The target is a Barstar (barnase inhibitor) domain-containing protein from Chitinophaga, and its sequence, numbered from one end to the other, is: MRIIIATDTKDDIRKYSNNINHTLTGKQLDLDEEKFKHFWNSDIVERFYKITGKLIDDFETTIIDDDNDIFNLQKVIEKSTFSLLGSNLKNDLLLLISYARDRKSGIVFFF

The binder is a nanobody, also numbered straight through, and it starts as: DVQLQASGGGSVQAGGSLRLSCVASQNVSSFLYMGWYRQVPGSQRERVALIIGDLSDYAGSVEGRFTISRDNAKNSIYLQMNNLKPEDSAVYYCRASSYSSYWGQGTQVTVSS

Modelled complex:
């Protein structure tokens, strides 16, 4: 199962980093296989890497907690080209990112 | 169903060079990214090189000595390893990511002092 969490606080991420058993709280987006395929076939991961040097990975959990990186993630998603099947996914991703930005928190990818 | 076949490992003296190859069963340009990882017994597998789009990146410990490359016509990526050191001894795995993550079987590199 693949999920993305925008945490309630940045401190929640620090607690998780110190103890992998810590349960993150915040807004969660679940990706079924079709949604994940749309995300992974998009240009988001490559473009985000080019701007930030950070790899959103499907092998290890990825934490994005720098405010500039979260801003750049939002911009990459806004400019991404999604198929019609992926249109709700784009909006869901942008709402998730807005949640983290409003709180100056972070985003965790469990892919 | 993606398969990756890694080769080119072997034994070499410190300061020597080796070139690893990884042949994919599908077009390597169809992967989001590919990379080389290595593992010594008792340690976690670590990424040493990444190719994503037209960018390449390296772990600090190998930067300047290793070069990753892609040959789309041969459905292959390579790792040129120069100025090898004993601490580079490990099993090297290639990896590709598209819809799922795929791993080669590994190839042993042994660098003697």

Everything that follows, structures and outcomes alike, is inferred from a structure prediction model's view of the interface; nothing has been measured.

## Design 1: Leu32Trp and Arg95Val

The interface with the target after Leu32Trp and Arg95Val is plausibly much less stable. In the starting binder, Leu32 sits in CDR1 against the target's Trp40 and Val45. Arg95, in CDR3, forms salt bridges with the target's Asp57 and Asp58 and also lies against Phe59. Neither replacement can be placed reliably. My inference is about charge: valine cannot pair with two aspartates. The larger Trp32 may contribute too, and this design can't separate them. The starting binder remains the running best.

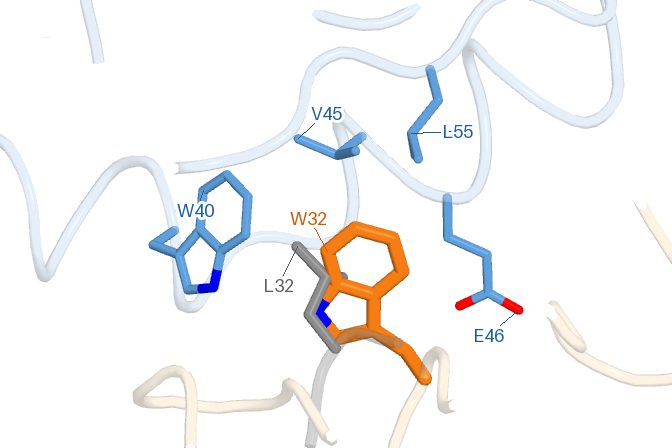
Leu32Trp in close-up, with the old side chain gray, the new one orange, and the target's Trp40, Val45, Glu46 and Leu55 blue. Throughout, dashed lines are the polar contacts of just the one model drawn; only those that persist from model to model count as bonds in the text.

## Design 2: Tyr33Phe and Ser98Asn

Assessed with Tyr33Phe and Ser98Asn, the binder is predicted to outperform the running best. Tyr33, in CDR1, rests on the target's Trp40 and Leu55 and hydrogen-bonds to Asp57 and Asp58. Phe33 keeps the first two contacts and gives up the hydrogen bonds. In CDR3, Ser98 has a backbone hydrogen bond to Trp40, while Asn98 only grazes Trp40 and Asn41. Arg47 also loses its salt bridge with the target's Asp57. So the contacts we can list shrink while the prediction improves, and they don't explain why. Both changes carry forward.

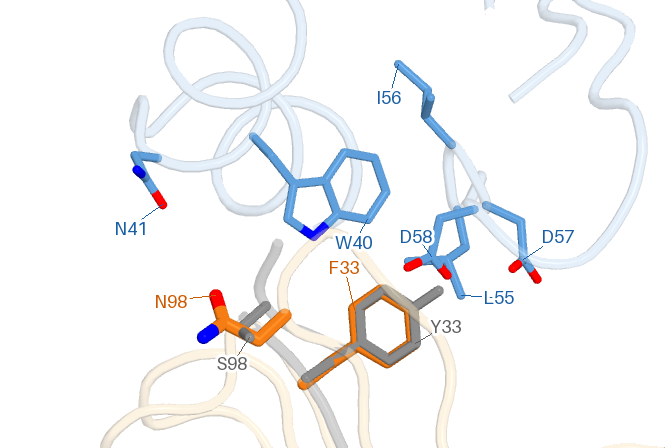
Tyr33Phe and Ser98Asn in close-up, with the target's Trp40, Asn41, Leu55, Ile56, Asp57 and Asp58.

## Design 3: Phe33Val and Ser100Gly

In our computational screen, Phe33Val with Ser100Gly is predicted to weaken binding. Phe33 touches the target's Trp40 and Leu55; Val33 reaches only Trp40. In CDR3, Ser100 has little contact with the target's Asp58, whereas Gly100 gains a backbone hydrogen bond to it. That gain doesn't rescue the pair. A likely reason is size: valine is smaller than phenylalanine and has no aromatic ring to set against Trp40. The running best stays as it was.

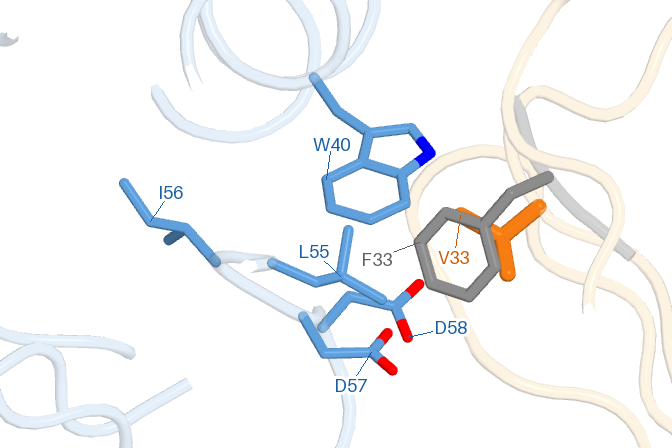
Phe33Val in close-up, with the target's Trp40, Leu55, Ile56, Asp57 and Asp58.

## Design 4: Leu55Ile and Asp57Leu

With Leu55Ile and Asp57Leu, the binder is expected to bind less tightly. Both positions are in CDR2. Leu55 lies against the target's Tyr49 and Lys50; Ile55 keeps both and adds Glu46. The binder's Asp57 both touches Tyr49 and hydrogen-bonds to it, and Leu57 keeps only the touch. Elsewhere, Ser97 loses its hydrogen bond to Trp40, while Arg47 gains a salt bridge with the target's Asp57. With gains and losses on both sides, the contacts don't settle the cause. Neither change is kept.

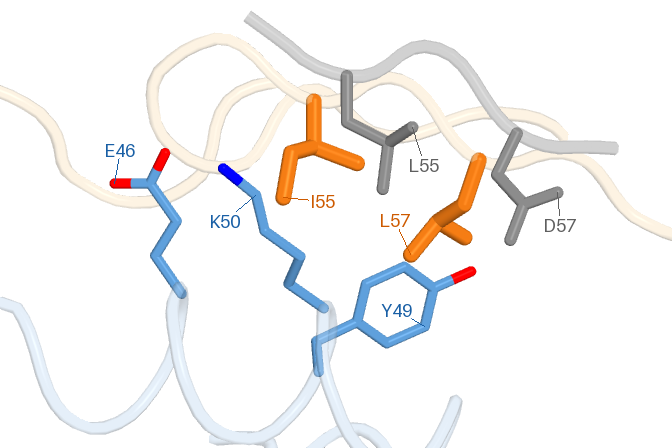
Leu55Ile and Asp57Leu in close-up, with the target's Glu46, Tyr49 and Lys50.

## Design 5: Leu55Phe and Arg95Lys

The interface after Leu55Phe and Arg95Lys is plausibly less stable. On paper this is a gentle pair. Phe55 meets the same target residues as Leu55, Tyr49 and Lys50. Lys95 keeps the positive charge and both salt bridges, to the target's Asp57 and Asp58. The one listed loss is elsewhere, where Ile52 no longer touches Val45. The contacts don't account for the drop, which is a useful warning: the same contact list doesn't mean the same prediction. The running best is unchanged.

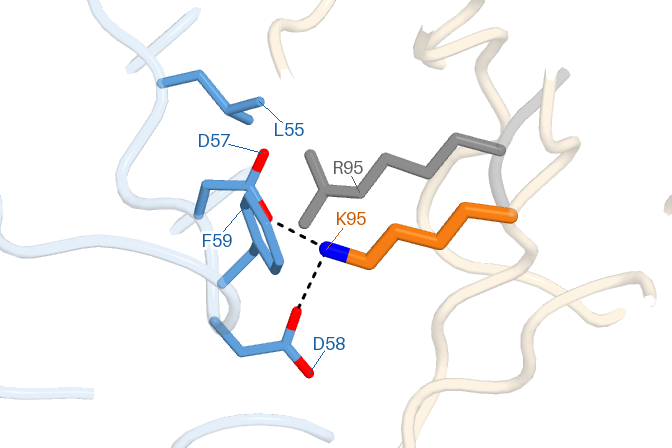
Arg95Lys in close-up, with the target's Leu55, Asp57, Asp58 and Phe59.

## Design 6: Gly53Ser and Ser97Tyr

Assessed with Gly53Ser and Ser97Tyr, the binder is predicted to fall far short of the running best. Gly53, in CDR2, makes only slight contact with the target's Glu46. Ser97, in CDR3, hydrogen-bonds to both Trp40 and Asp58. Neither new residue settles into a dependable position. Tyrosine is far bulkier than serine, so crowding at position 97 is a reasonable suspicion, though Gly53Ser came along with it. Both changes are dropped.

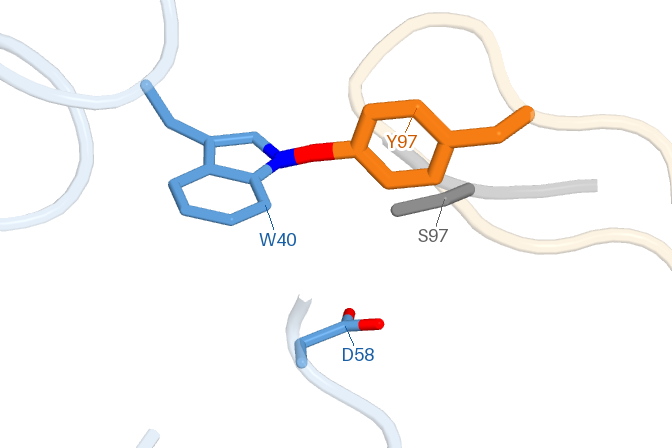
Ser97Tyr in close-up, with the target's Trp40 and Asp58.

## Design 7: Leu50Met and Tyr99Glu

In our computational screen, Leu50Met with Tyr99Glu is predicted to weaken binding severely. Leu50, in CDR2, touches the target's Tyr49; Met50 keeps that and adds Leu55. Tyr99, in CDR3, lies against Lys37 and Trp40 and has a backbone hydrogen bond to Arg2. Glu99 retains only the Lys37 contact. You might hope that a negative glutamate beside a positive lysine would pay off, but here that pairing is evidently not enough. Which change does the damage stays open, and the running best holds.

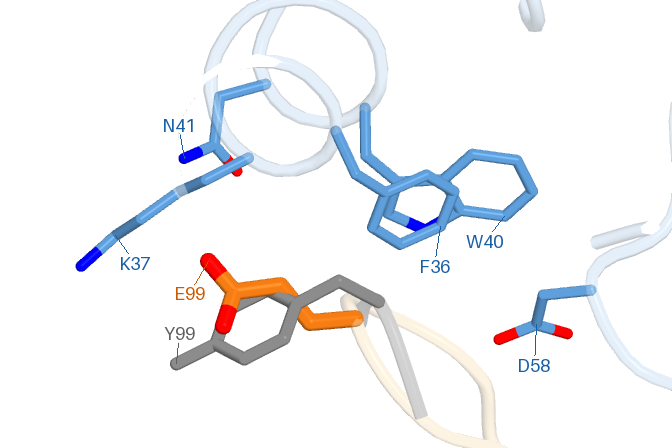
Tyr99Glu in close-up, with the target's Phe36, Lys37, Trp40, Asn41 and Asp58.

## Design 8: Asp57Lys and Ser101Asp

With Asp57Lys and Ser101Asp, the binder is expected to bind less tightly. In CDR2, Lys57 gives up the hydrogen bond to the target's Tyr49 but still touches it, and adds Leu55. In CDR3, Ser101 hydrogen-bonds to the target's Asp58, and Asp101 instead brings a second negative charge close to it. Repulsion between those two acids is the likeliest culprit, though Lys57 isn't cleared. The running best carries on without either change.

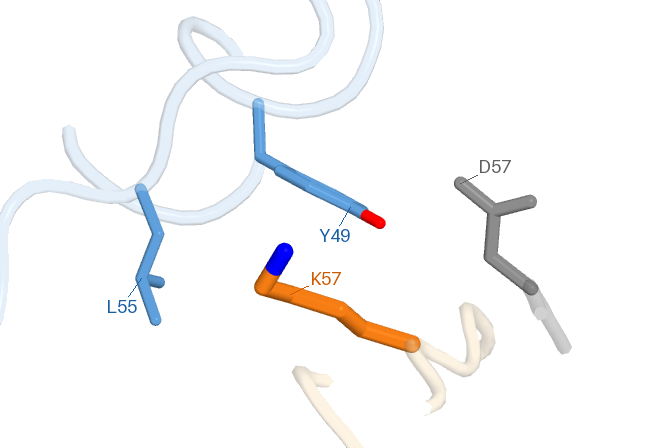
Asp57Lys in close-up, with the target's Tyr49 and Leu55.

## Design 9: Ile52Val and Tyr99Leu

The interface after Ile52Val and Tyr99Leu is plausibly much less stable. Ile52, in CDR2, touches the target's Val45, Glu46 and Tyr49. Tyr99 has the contacts we just met: Lys37, Trp40 and the backbone bond to Arg2. The model finds no trustworthy placement for either new side chain, so there are no new contacts to compare. Valine is only slightly smaller than isoleucine, while leucine removes an aromatic ring, but the pair doesn't tell us which matters. Neither is kept.

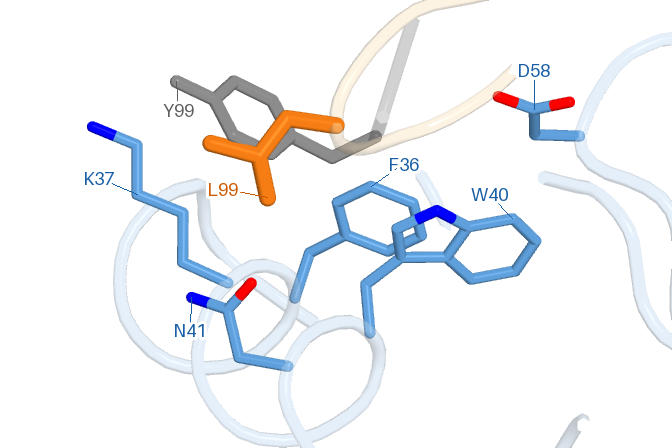
Tyr99Leu in close-up, with the target's Phe36, Lys37, Trp40, Asn41 and Asp58.

## Design 10: Phe33Ser and Ser97Arg

Assessed with Phe33Ser and Ser97Arg, the binder is predicted to do far worse than the running best. Phe33 gives its ring to the target's Trp40 and Leu55, and Ser97 hydrogen-bonds to Trp40 and Asp58. Neither replacement is placed with any confidence. Serine is small and polar, a poor substitute for phenylalanine on a greasy patch, and that probably hurts. Arg97 might have been expected to enjoy the nearby Asp58, yet no such benefit shows. The running best stays.

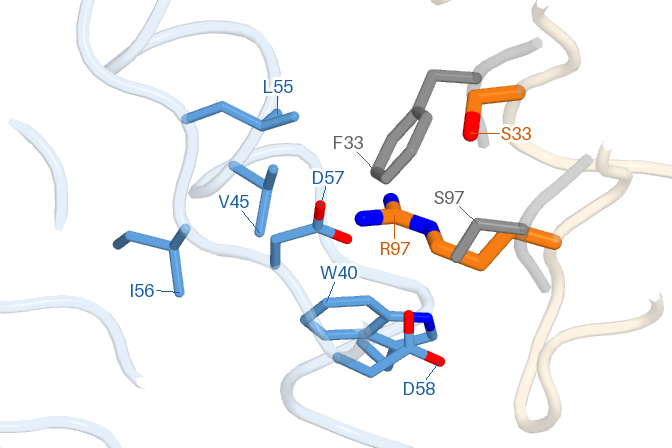
Ser97Arg and Phe33Ser in close-up, with the target's Trp40, Val45, Leu55, Ile56, Asp57 and Asp58.

## Design 11: Leu50Pro and Tyr99Phe

In our computational screen, Leu50Pro with Tyr99Phe is predicted to weaken binding severely. Leu50 touches the target's Tyr49, and Tyr99 meets Lys37, Trp40 and Arg2 as before. Both new residues lack a reliable position. Phenylalanine differs from tyrosine only by a hydroxyl, whereas proline is a far bigger departure from leucine, so I lean towards proline as the problem. That is a guess the pair can't confirm. Nothing carries forward.

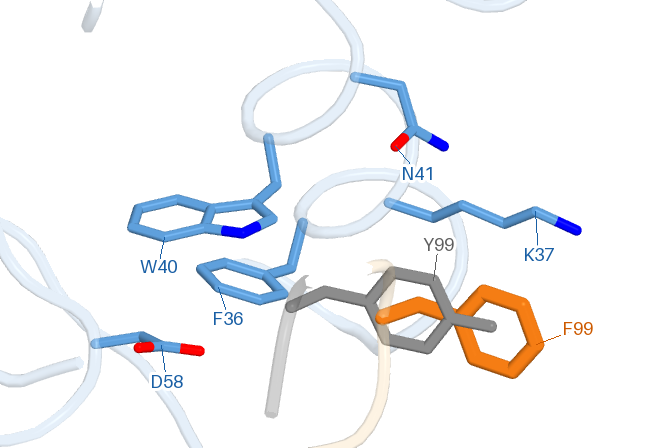
Tyr99Phe in close-up, with the target's Phe36, Lys37, Trp40, Asn41 and Asp58.

## Design 12: Leu50Asn and Ser101Ala

With Leu50Asn and Ser101Ala, the binder is expected to bind much less tightly. Leu50 offers a greasy side chain to the target's Tyr49, and asparagine is polar. Ser101 hydrogen-bonds to the target's Asp58, and alanine's side chain can't. Either loss could plausibly matter, but the model can't position either residue well, so the blame stays shared. The running best is still the one from Design 2.

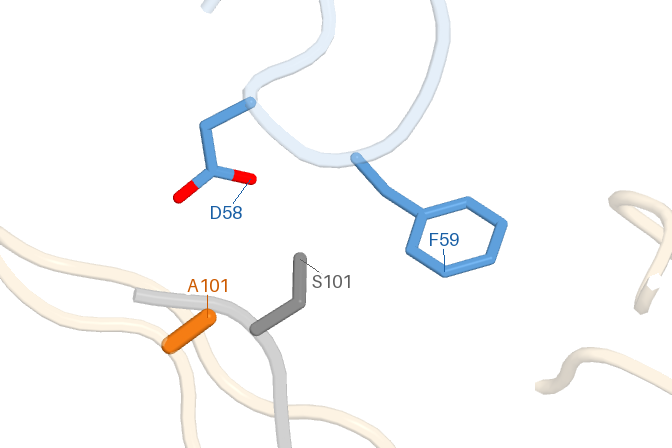
Ser101Ala in close-up, with the target's Asp58 and Phe59.

## Design 13: Leu55Val and Tyr99Gly

The interface after Leu55Val and Tyr99Gly is plausibly more stable. Val55 keeps the target's Lys50 but loses Tyr49. Gly99 has no side chain to lay on Lys37 or Trp40, though its backbone still hydrogen-bonds to Arg2. Ser97 also loses its bond to Trp40. Once more the list gets shorter as the prediction improves, and the contacts don't say why. Both changes join the running best.

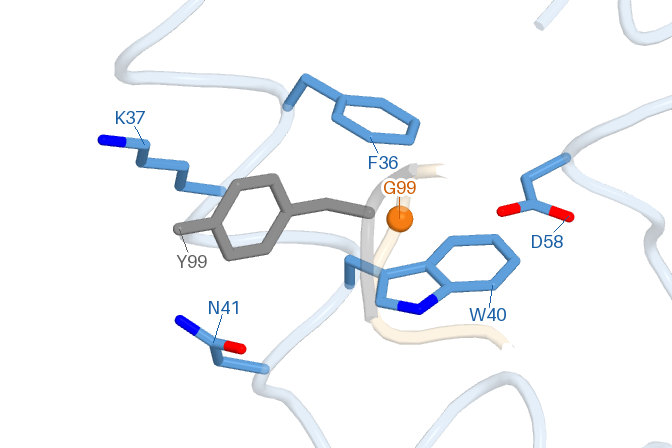
Tyr99Gly in close-up, with the target's Phe36, Lys37, Trp40, Asn41 and Asp58.

## Design 14: Leu32His and Asp57Val

Assessed with Leu32His and Asp57Val, the binder is predicted to outperform the running best. Leu32 lies against the target's Trp40 and Val45; His32 trades that for a side-chain hydrogen bond to the backbone of Ser42. Val57 loses the hydrogen bond to Tyr49 but still touches it. Around them, Phe33 swaps Leu55 for Val45, and the framework residues Tyr37 and Arg45 now reach Phe59. Histidine's polarity allows the new bond, which may help, but the credit belongs to the pair. Both are kept.

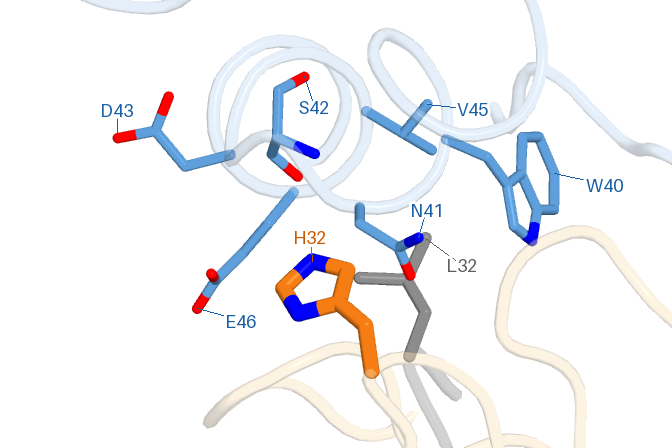
Leu32His in close-up, with the target's Trp40, Asn41, Ser42, Asp43, Val45 and Glu46.

## Design 15: Phe33Leu and Ser97Gly

In our computational screen, Phe33Leu with Ser97Gly is predicted to weaken binding severely. Phe33 now touches the target's Trp40 and Val45, and Leu33 keeps only Trp40. Ser97 hydrogen-bonds to Trp40 and Asp58, and Gly97 has no lasting contact with the target. Glycine has no side chain to make those bonds, a plausible part of the loss. The running best is unchanged.

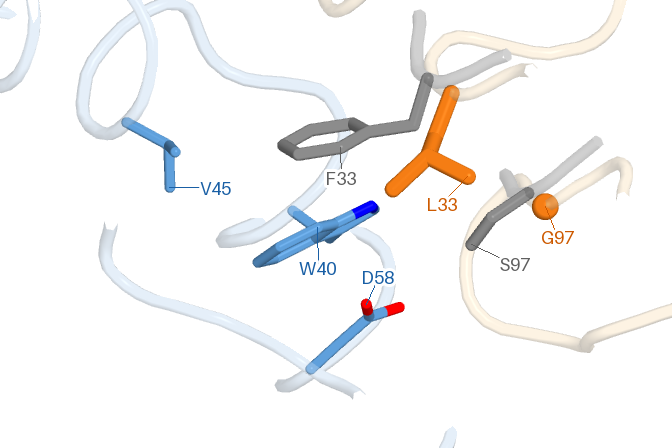
Phe33Leu and Ser97Gly in close-up, with the target's Trp40, Val45 and Asp58.

## Design 16: Phe33Met and Ser97Asp

With Phe33Met and Ser97Asp, the binder is expected to bind much less tightly. Met33, like leucine, reaches Trp40 but not Val45. Asp97 keeps a hydrogen bond to Trp40 but sets its negative charge close to the target's Asp58. Repulsion there is a fair inference, with the loss of the aromatic ring at 33 as a possible partner. Neither change is kept.

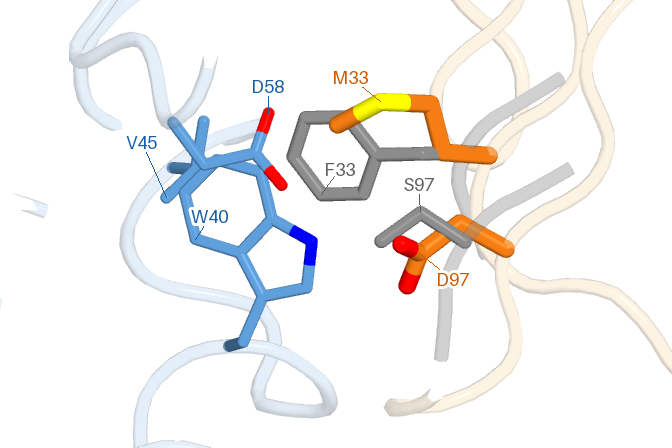
Ser97Asp and Phe33Met in close-up, with the target's Trp40, Val45 and Asp58.

## What this target wants

The best design overall is the one from Design 14, predicted to be far better than the start, with moderate confidence in its interface: DVQLQASGGGSVQAGGSLRLSCVASQNVSSFHFMGWYRQVPGSQRERVALIIGDVSVYAGSVEGRFTISRDNAKNSIYLQMNNLKPEDSAVYYCRASNGSSYWGQGTQVTVSS

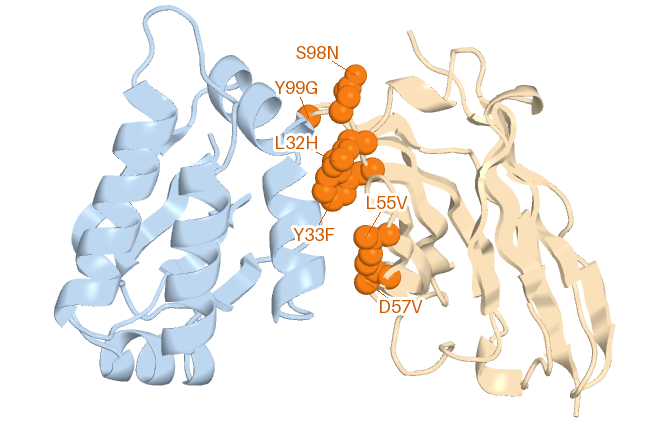
The whole final complex, with the target pale blue, the binder pale orange, and the side chains that differ from the start as orange spheres.

So what do the predictions favor? At position 33, a phenylalanine against the target's Trp40: valine, serine, leucine and methionine all arrive in losing pairs. At 97, a small serine that can hydrogen-bond to Trp40 and Asp58: tyrosine, arginine, glycine and aspartate all appear in pairs that fall far behind.

Around the target's acidic Asp57, Asp58 and Glu60, they favor positive charge. Arg95 and Arg47 supply it, and even lysine at 95 sits in a losing pair. Avoid new acids near Asp58, as the pairs with Asp97 and Asp101 suggest. Serine at 101 also looks worth keeping.

In CDR2, keep Leu50 and Ile52, and use valine at 55 and 57 beside Tyr49. Greasiness alone isn't the rule there, since the pairs with isoleucine or phenylalanine at 55, or leucine at 57, do worse. Histidine at 32, asparagine at 98 and glycine at 99 all come from winning pairs, so their separate worth is unproven.

Almost every lesson here rests on changes made two at a time. Treat them as good first guesses, and test them singly.